# Designing a nanobody against a VanZ-like domain-containing protein

The target is a VanZ-like domain-containing protein from Sphingomonadales: MDWYEIKNWLELSTGLPRDSLHIYAGIGVQLFVALVSRRSLASTVPWLFVVFAAFANEFYDYSVVQAPQNREATYFAESISDIWNTLLLPTLFLVIARFWPNWLTAKPKKRKN

The starting nanobody, numbered sequentially along its chain: QVQLVESGGGLVQAGGSLRLSCAASGLTYHIRNMGWFRQAPGKEREFVAAINRYGGTDYADSVKGRFTISRDNSKNTQYLQMNSLKPEDTAVYYCAAHSHKYFPDYGGGVYWGQGTQVTVSS

The predicted pose of the binder on its target:
Amino acid sequence: MDWYEIKNWLELSTGLPRDSLHIYAGIGVQLFVALVSRRSLASTVPWLFVVFAAFANEFYDYSVVQAPQNREATYFAESISDIWNTLLLPTLFLVIARFWPNWLTAKPKKRKN
Amino acid sequence: QVQLVESGGGLVQAGGSLRLSCAASGLTYHIRNMGWFRQAPGKEREFVAAINRYGGTDYADSVKGRFTISRDNSKNTQYLQMNSLKPEDTAVYYCAAHSHKYFPDYGGGVYWGQGTQVTVSS
């Protein structure tokens, strides 16, 4: 199964639309890279991997297109949507973790004394 | 699971007009692109027109200037306005919808309607 077929299978098997899958993929890549590299979400490294994965996926999708000329206009509009969905939450997590680090990682306060 | 239901086919004289409709139901937010294909007797199914969720359109050369595709996302319905019809336009017209970001090879829709007959008499 190539990447095109894997993406089709994920949509059909999960029942999730492509927009949702891009959102999950962005967060999933960020978390996976943070875990494997032993870095927090304040590190740019997990975020950079999400950026790379998002654009690599769009390049792959472009390379499998056999265009009539009109598919390029339709393709780029959808590609922007895919980039937006993939990067929005990972970018917010990076920003929150950098500027409000204790908000995401603080230990819960004891409820009573 | 998306279901597509076509309507609006029929018999019309050459030079006439017809408007086809295709209503989608089910998990319609999976749909990125909608379109129409047609199949004449003894021929392979061919692409007619497509429209993406942002209103971008594509047409086969044989129908450019005569056919107009439009889409009402609030009703999950697409329309094909067919003007200046020719006997060569006689075919079964199929509604198609898919979740891909580009329209695939002609005949590659993920979801298909049942088809509606369009007959153009000379």

All structures here are predicted, and every outcome comes from scoring their interfaces rather than from measurement.

## Trial 1: H to F at position 100

In the binder's CDR3, H100 hydrogen bonds to target Y4 and R18 and rests against Y4. With F here, the design is about level with the start by the score, so the start remains the running best. F100 lies against target Y4, D61 and V65, and the added packing may offset the lost hydrogen bonds.

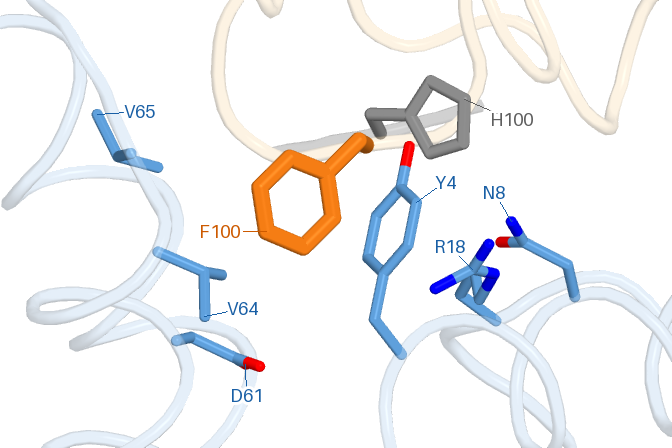
H to F at position 100 near target Y4, R18, D61 and V65, with the old side chain gray, the new one orange and target residues blue. Throughout, dashed lines are the polar contacts of just the one model drawn; the discussion ignores those that don't recur across predictions.

## Trial 2: K to L at position 101

The binder's next residue, K101, forms salt bridges with target E58, D61 and D82. The calculation disfavors the change to L, and K stays. L101 touches only target T74 and Y75. An uncharged side chain probably leaves the acidic cluster without a partner.

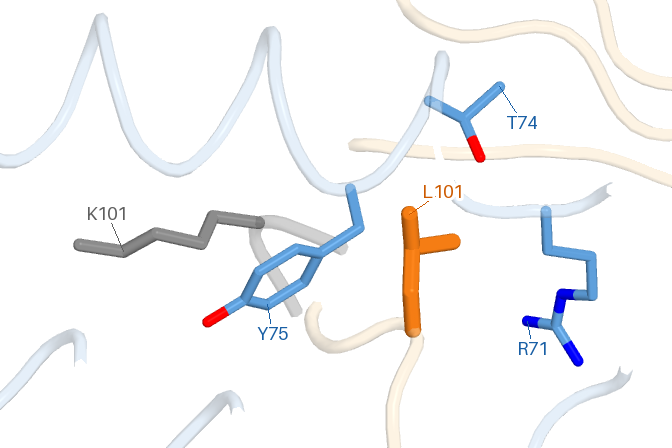
K to L at position 101 near target R71, T74 and Y75, with the old binder laid onto the new pose.

## Trial 3: T to I at position 28, Y to G at position 54, S to N at position 99

Binder T28, in CDR1, has no lasting contact. Y54, in CDR2, lies against target A77 and E78 and hydrogen bonds to S81, while binder S99 hydrogen bonds to target E11.

The combination is inferior by the score and is dropped. N99 keeps the bond to E11, but neither I28 nor G54 engages the target. Losing the tyrosine is a plausible cause, though the trial cannot separate the mutations.

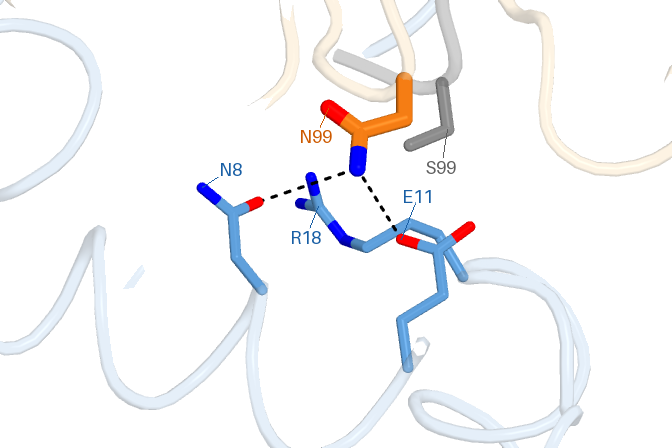
S to N at position 99, with target N8, E11 and R18.

## Trial 4: D to S at position 58

D58, in the binder's CDR2, leans on target N70. The calculation rates S about equally, and the running best is unchanged. S58 makes no persistent contact, and binder Y54 loses its hydrogen bond to target S81. In this pose, the aspartate seems to contribute little.

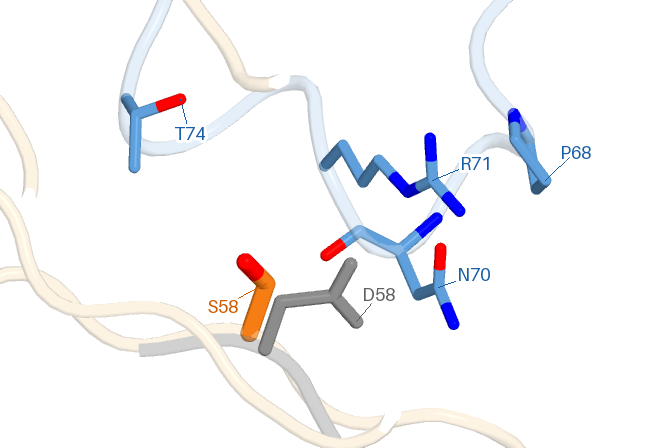
D to S at position 58, with target P68, N70, R71 and T74.

## Trial 5: G to D at position 56

Binder G56, also in CDR2, only grazes target T74. The aspartate variant is superior by the score and becomes the running best.

D56 itself just brushes target A73, T74 and A77, but binder N52 and D58 gain hydrogen bonds to the backbone of target T74 and A73, respectively. Replacing a flexible glycine may settle the loop where its neighbors can reach the target helix.

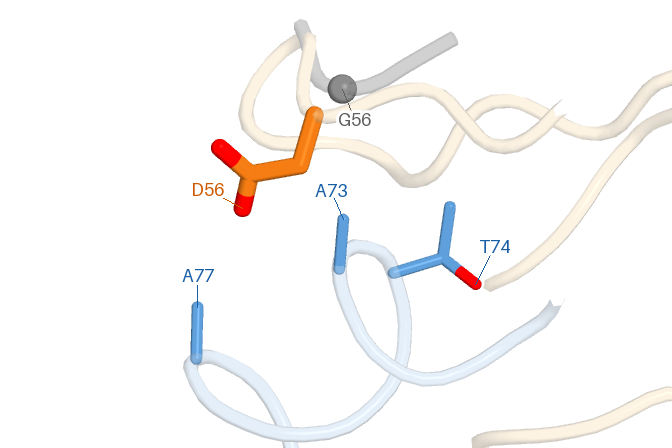
G to D at position 56, with target A73, T74 and A77.

## Trial 6: Y to W at position 29, F to L at position 103, P to T at position 104

Binder Y29, in CDR1, rests on target P17. In CDR3, the backbone of F103 hydrogen bonds to target R71, and P104 lightly touches target Y4 and R71. The calculation favors the variant, and all three mutations enter the running best.

The new residues change little directly: W29 skims P17, L103 keeps the backbone bond, and T104 remains peripheral. However, binder Y102 and Y106 gain hydrogen bonds to target D61 and Y4, respectively, while binder H100 and D105 lose links to target R18 and R71. CDR3 may be seated better, but this trial credits no single mutation.

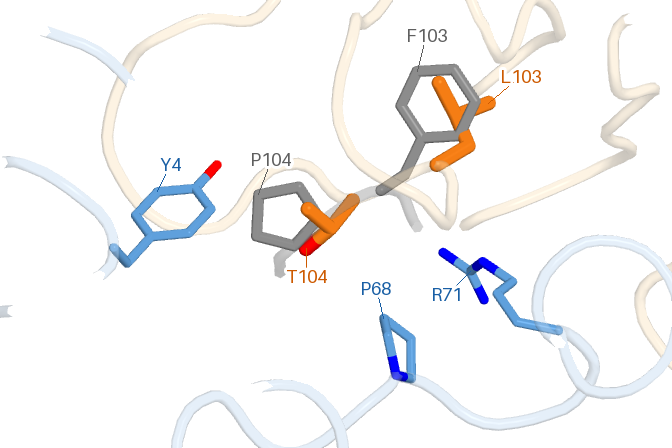
P to T at position 104 and F to L at position 103, with target Y4, P68 and R71.

## Trial 7: N to L at position 52, D to R at position 58, Y to I at position 102

Binder N52 and D58 now both hydrogen bond to target T74, and D58 also bonds to the A73 backbone, although it sits near the like-charged E72. Binder Y102 bonds to the backbone of target D61 and lies against P68, R71 and Y75.

The result is far inferior by the score and is discarded. The variant cannot be placed reliably on the target, so its contacts are unknown. Disturbing hydrogen bonds in both loops at once may be too much.

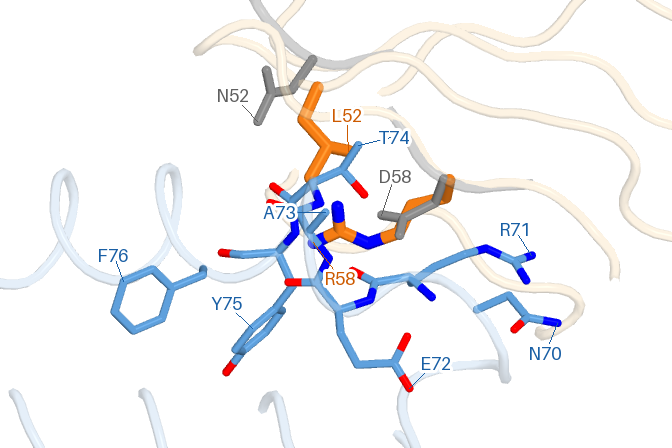
D to R at position 58 and N to L at position 52 beside target N70 through F76, with the variant laid onto the earlier design's pose.

## Trial 8: I to S at position 51

I51, in the binder's CDR2, makes only glancing contact with target T74. Serine leaves the score essentially unchanged and is not adopted. S51 touches T74 just as lightly, suggesting that this side chain does little directly at the interface.

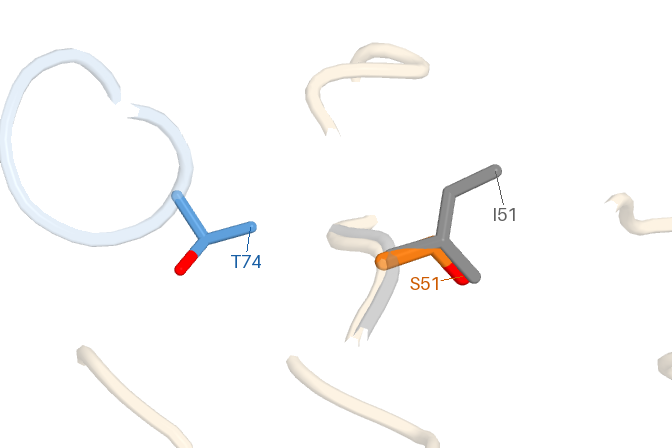
I to S at position 51, with target T74.

## Trial 9: L to E at position 103

Binder L103 holds target R71 through a backbone hydrogen bond. Glutamate is disfavored by the calculation, so L remains. E103 forms a salt bridge with R71, but the backbone bond disappears, and binder H30 loses contact with target G15, L16 and P17. An exposed charge pair, competing with water, may not repay those losses.

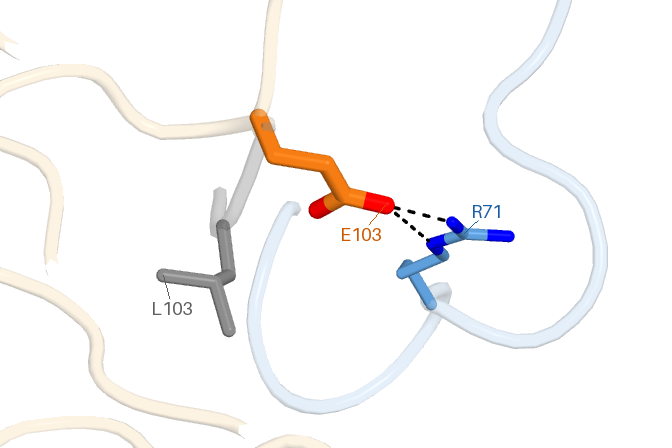
L to E at position 103, with target R71.

## Trial 10: R to S at position 32

R32, in the binder's CDR1, forms salt bridges with target D19, E78 and D82. By the score, the serine variant is far inferior, and it is set aside. S32 merely grazes target R18 and E78, and binder H30 again loses its hold on G15 through P17. Serine is probably too short, and lacks the charge, to engage these carboxylates.

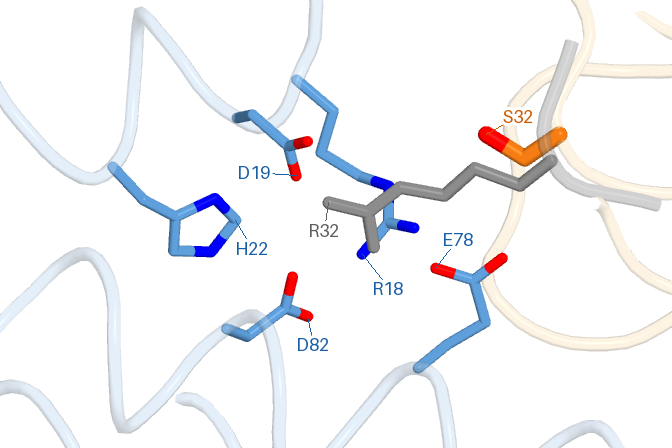
R to S at position 32, with target R18, D19, H22, E78 and D82.

## Trial 11: I to L at position 51

This mutation swaps binder I51, at the edge of target T74, for its isomer. The calculation strongly disfavors it, and I is retained. L51 has the same faint contact, while binder H100 gains a hydrogen bond to target Y4 and binder H30 loses one to G15. These small shifts do not explain so large a drop.

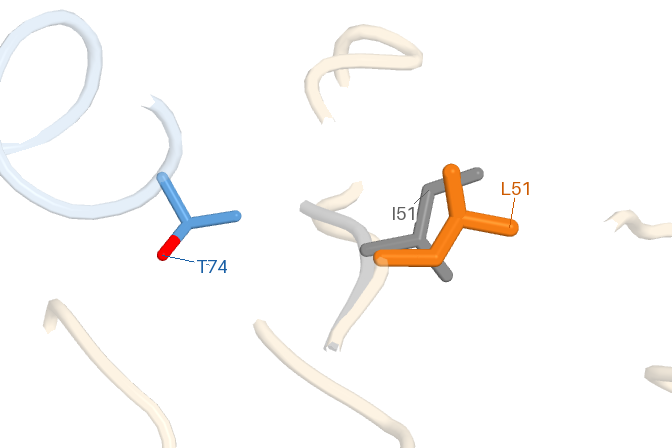
I to L at position 51, with target T74.

## Trial 12: W to F at position 29, D to L at position 58, Y to F at position 102

Binder W29 skims target P17, D58 hydrogen bonds to target A73 and T74, and Y102 bonds to the backbone of target D61. Together, the replacements are far inferior by the score, and none is kept.

The binder shifts on the target. F29 has no lasting contact, L58 meets target Q69, and F102 lies against target D61, V64, V65 and Y75. Binder N52 also loses its bond to T74. Nonpolar side chains at 58 and 102 cannot make the former hydrogen bonds, which may loosen the pose, although the individual effects are unresolved.

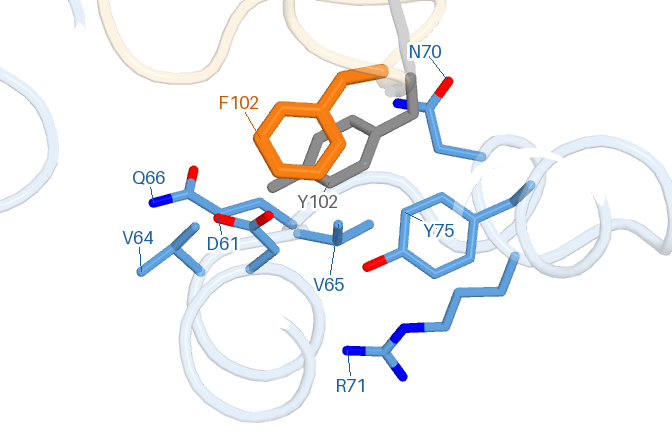
Y to F at position 102, with target D61, V64, V65, R71 and Y75.

## Trial 13: R to N at position 53

R53, in the binder's CDR2, forms salt bridges with target D19 and E78, which also pair with binder R32. Asparagine is heavily disfavored by the calculation, so R stays. The prediction finds no dependable binding arrangement, suggesting that this arginine's reach and charge help locate the whole nanobody.

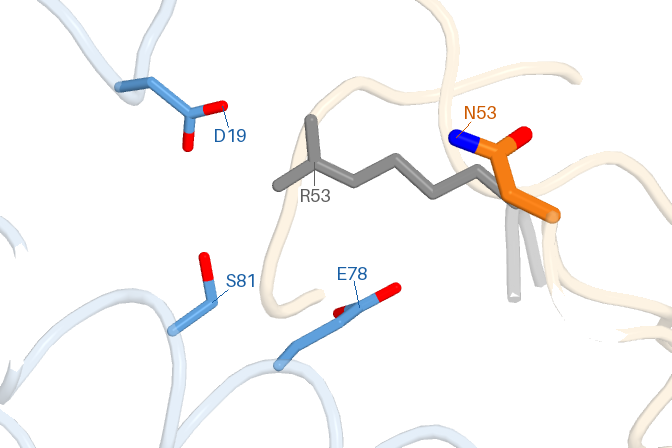
R to N at position 53, with target D19, E78 and S81.

## Trial 14: R to D at position 32

This mutation reverses the charge of binder R32, the partner of target D19, E78 and D82. The variant proves far inferior by the score and is not carried forward. D32 finds a salt bridge with target R18 but sits near the negative E78. Since neutral serine also fares poorly, losing the arginine's salt bridges is the likely common cause, with repulsion a possible extra cost.

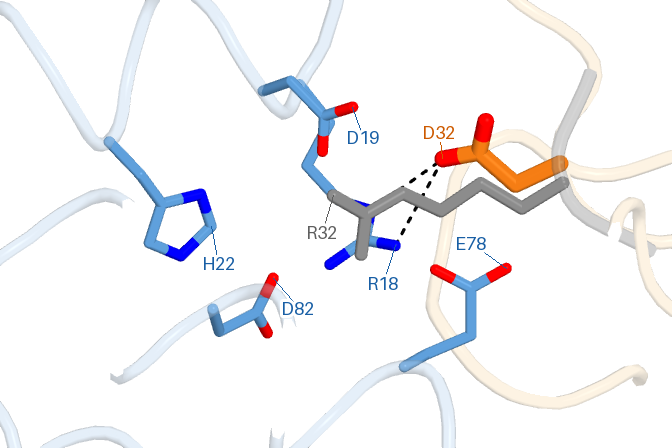
R to D at position 32, with target R18, D19, H22, E78 and D82.

## Trial 15: I to V at position 51

Binder I51, still only brushing target T74, is shortened by one carbon. The calculation favors valine, giving a new running best. V51 remains marginal to the interface, but the backbone of binder Y59 gains a hydrogen bond to target N70, and binder S99 settles against target R18.

With S neutral, L strongly disfavored and V favored, hydrophobicity alone cannot account for this position. Side-chain shape may influence how CDR2 sits, though the contacts leave the mechanism open.

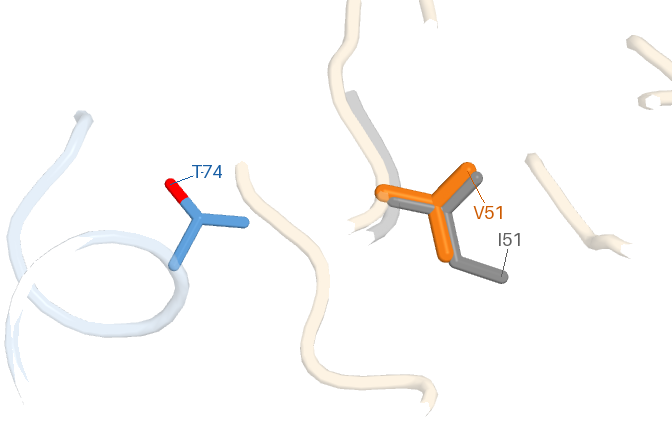
I to V at position 51, with target T74.

## Trial 16: K to L at position 101

In the running best, binder K101 pairs with target E58, D61 and D82 and also lies along Y75, E78 and S79. Leucine is far inferior by the score in this setting, and K is kept. L101 rests against D61, Y75 and E78 without any salt bridges, and binder R53 and Y59 lose hydrogen bonds. As in trial 2, packing apparently cannot replace the positive charge.

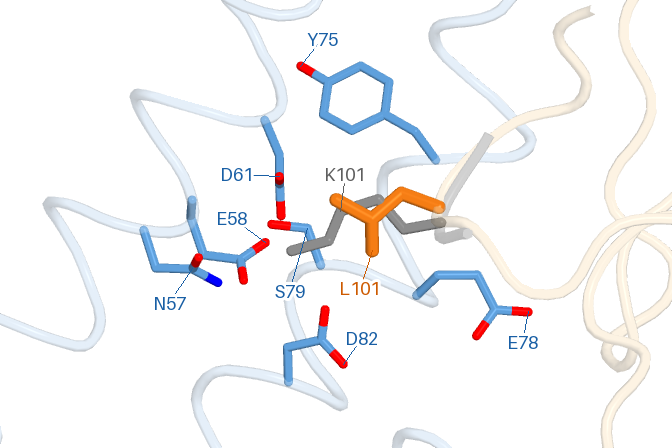
K to L at position 101, with target E58, D61, Y75, E78 and D82.

## Trial 17: T to P at position 104

Binder T104 now rests against target Y4, and this mutation restores the starting residue. The calculation disfavors the reversal, so T remains. P104 only grazes target Y4 and R71, and binder R53 and Y54 lose their hydrogen bonds to target S81. Proline's rigid backbone may constrain CDR3 unhelpfully. The result suggests that T104 contributed to the gain in trial 6.

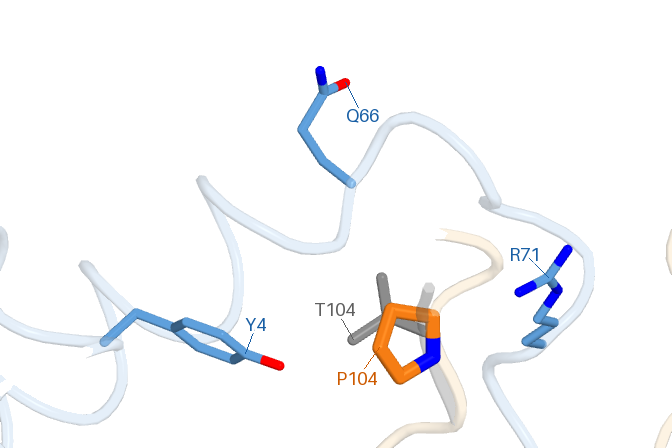
T to P at position 104, with target Y4, Q66 and R71.

## Trial 18: G to L at position 109

G109, late in the binder's CDR3, is in faint contact with target N8. With leucine, the design is far inferior by the score, and the running best stands. L109 gains packing against target E11 and L12, but binder H98 and R53 lose hydrogen bonds to target Y4 and S81, respectively. The loop may need glycine's small size or backbone freedom here.

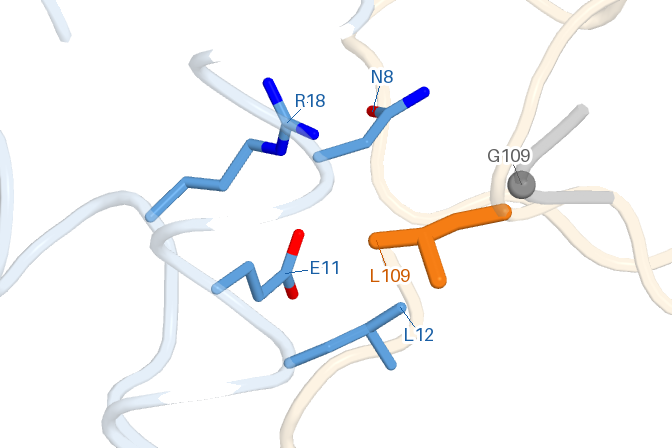
G to L at position 109, with target N8, E11, L12 and R18.

## The final design

The best design overall comes from trial 15: QVQLVESGGGLVQAGGSLRLSCAASGLTWHIRNMGWFRQAPGKEREFVAAVNRYGDTDYADSVKGRFTISRDNSKNTQYLQMNSLKPEDTAVYYCAAHSHKYLTDYGGGVYWGQGTQVTVSS

It carries Y to W at position 29, I to V at position 51, G to D at position 56, F to L at position 103 and P to T at position 104. It is far superior to the start by the score, and its interface is predicted with confidence.

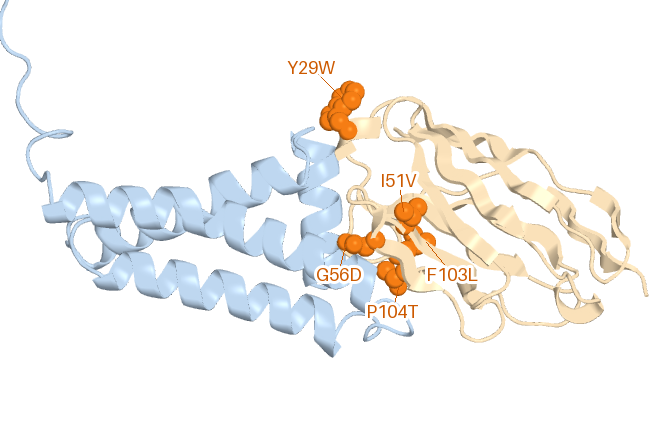
The final complex, with the target pale blue, the binder pale orange and side chains that differ from the start as orange spheres.

## What this target wants from a binder

Above all, the predictions favor long, positively charged side chains facing the target's acidic residues. Binder R32 and R53 engage target D19 and E78, R32 also reaches D82, and binder K101 pairs with target E58, D61 and D82.

Around these anchors, the favored design uses polar and aromatic groups. Binder N52 and D58 hydrogen bond to the target's A73 and T74 region, Y54 to target S81, H30 and S99 to target E11, and Y102 to the target backbone at D61 and Q66. Support for these comes from modelled contacts and, for some, from combined mutations, so it is less direct. Near the margins, the calculation prefers V at binder position 51, D at 56, T at 104 and G at 109, possibly for their effects on loop shape.

The predictions argue against removing or reversing the positive anchors, and against L at 51 or 109, E at 103 and P at 104. A new salt bridge or hydrophobic contact does not ensure stronger predicted binding when established contacts are lost elsewhere.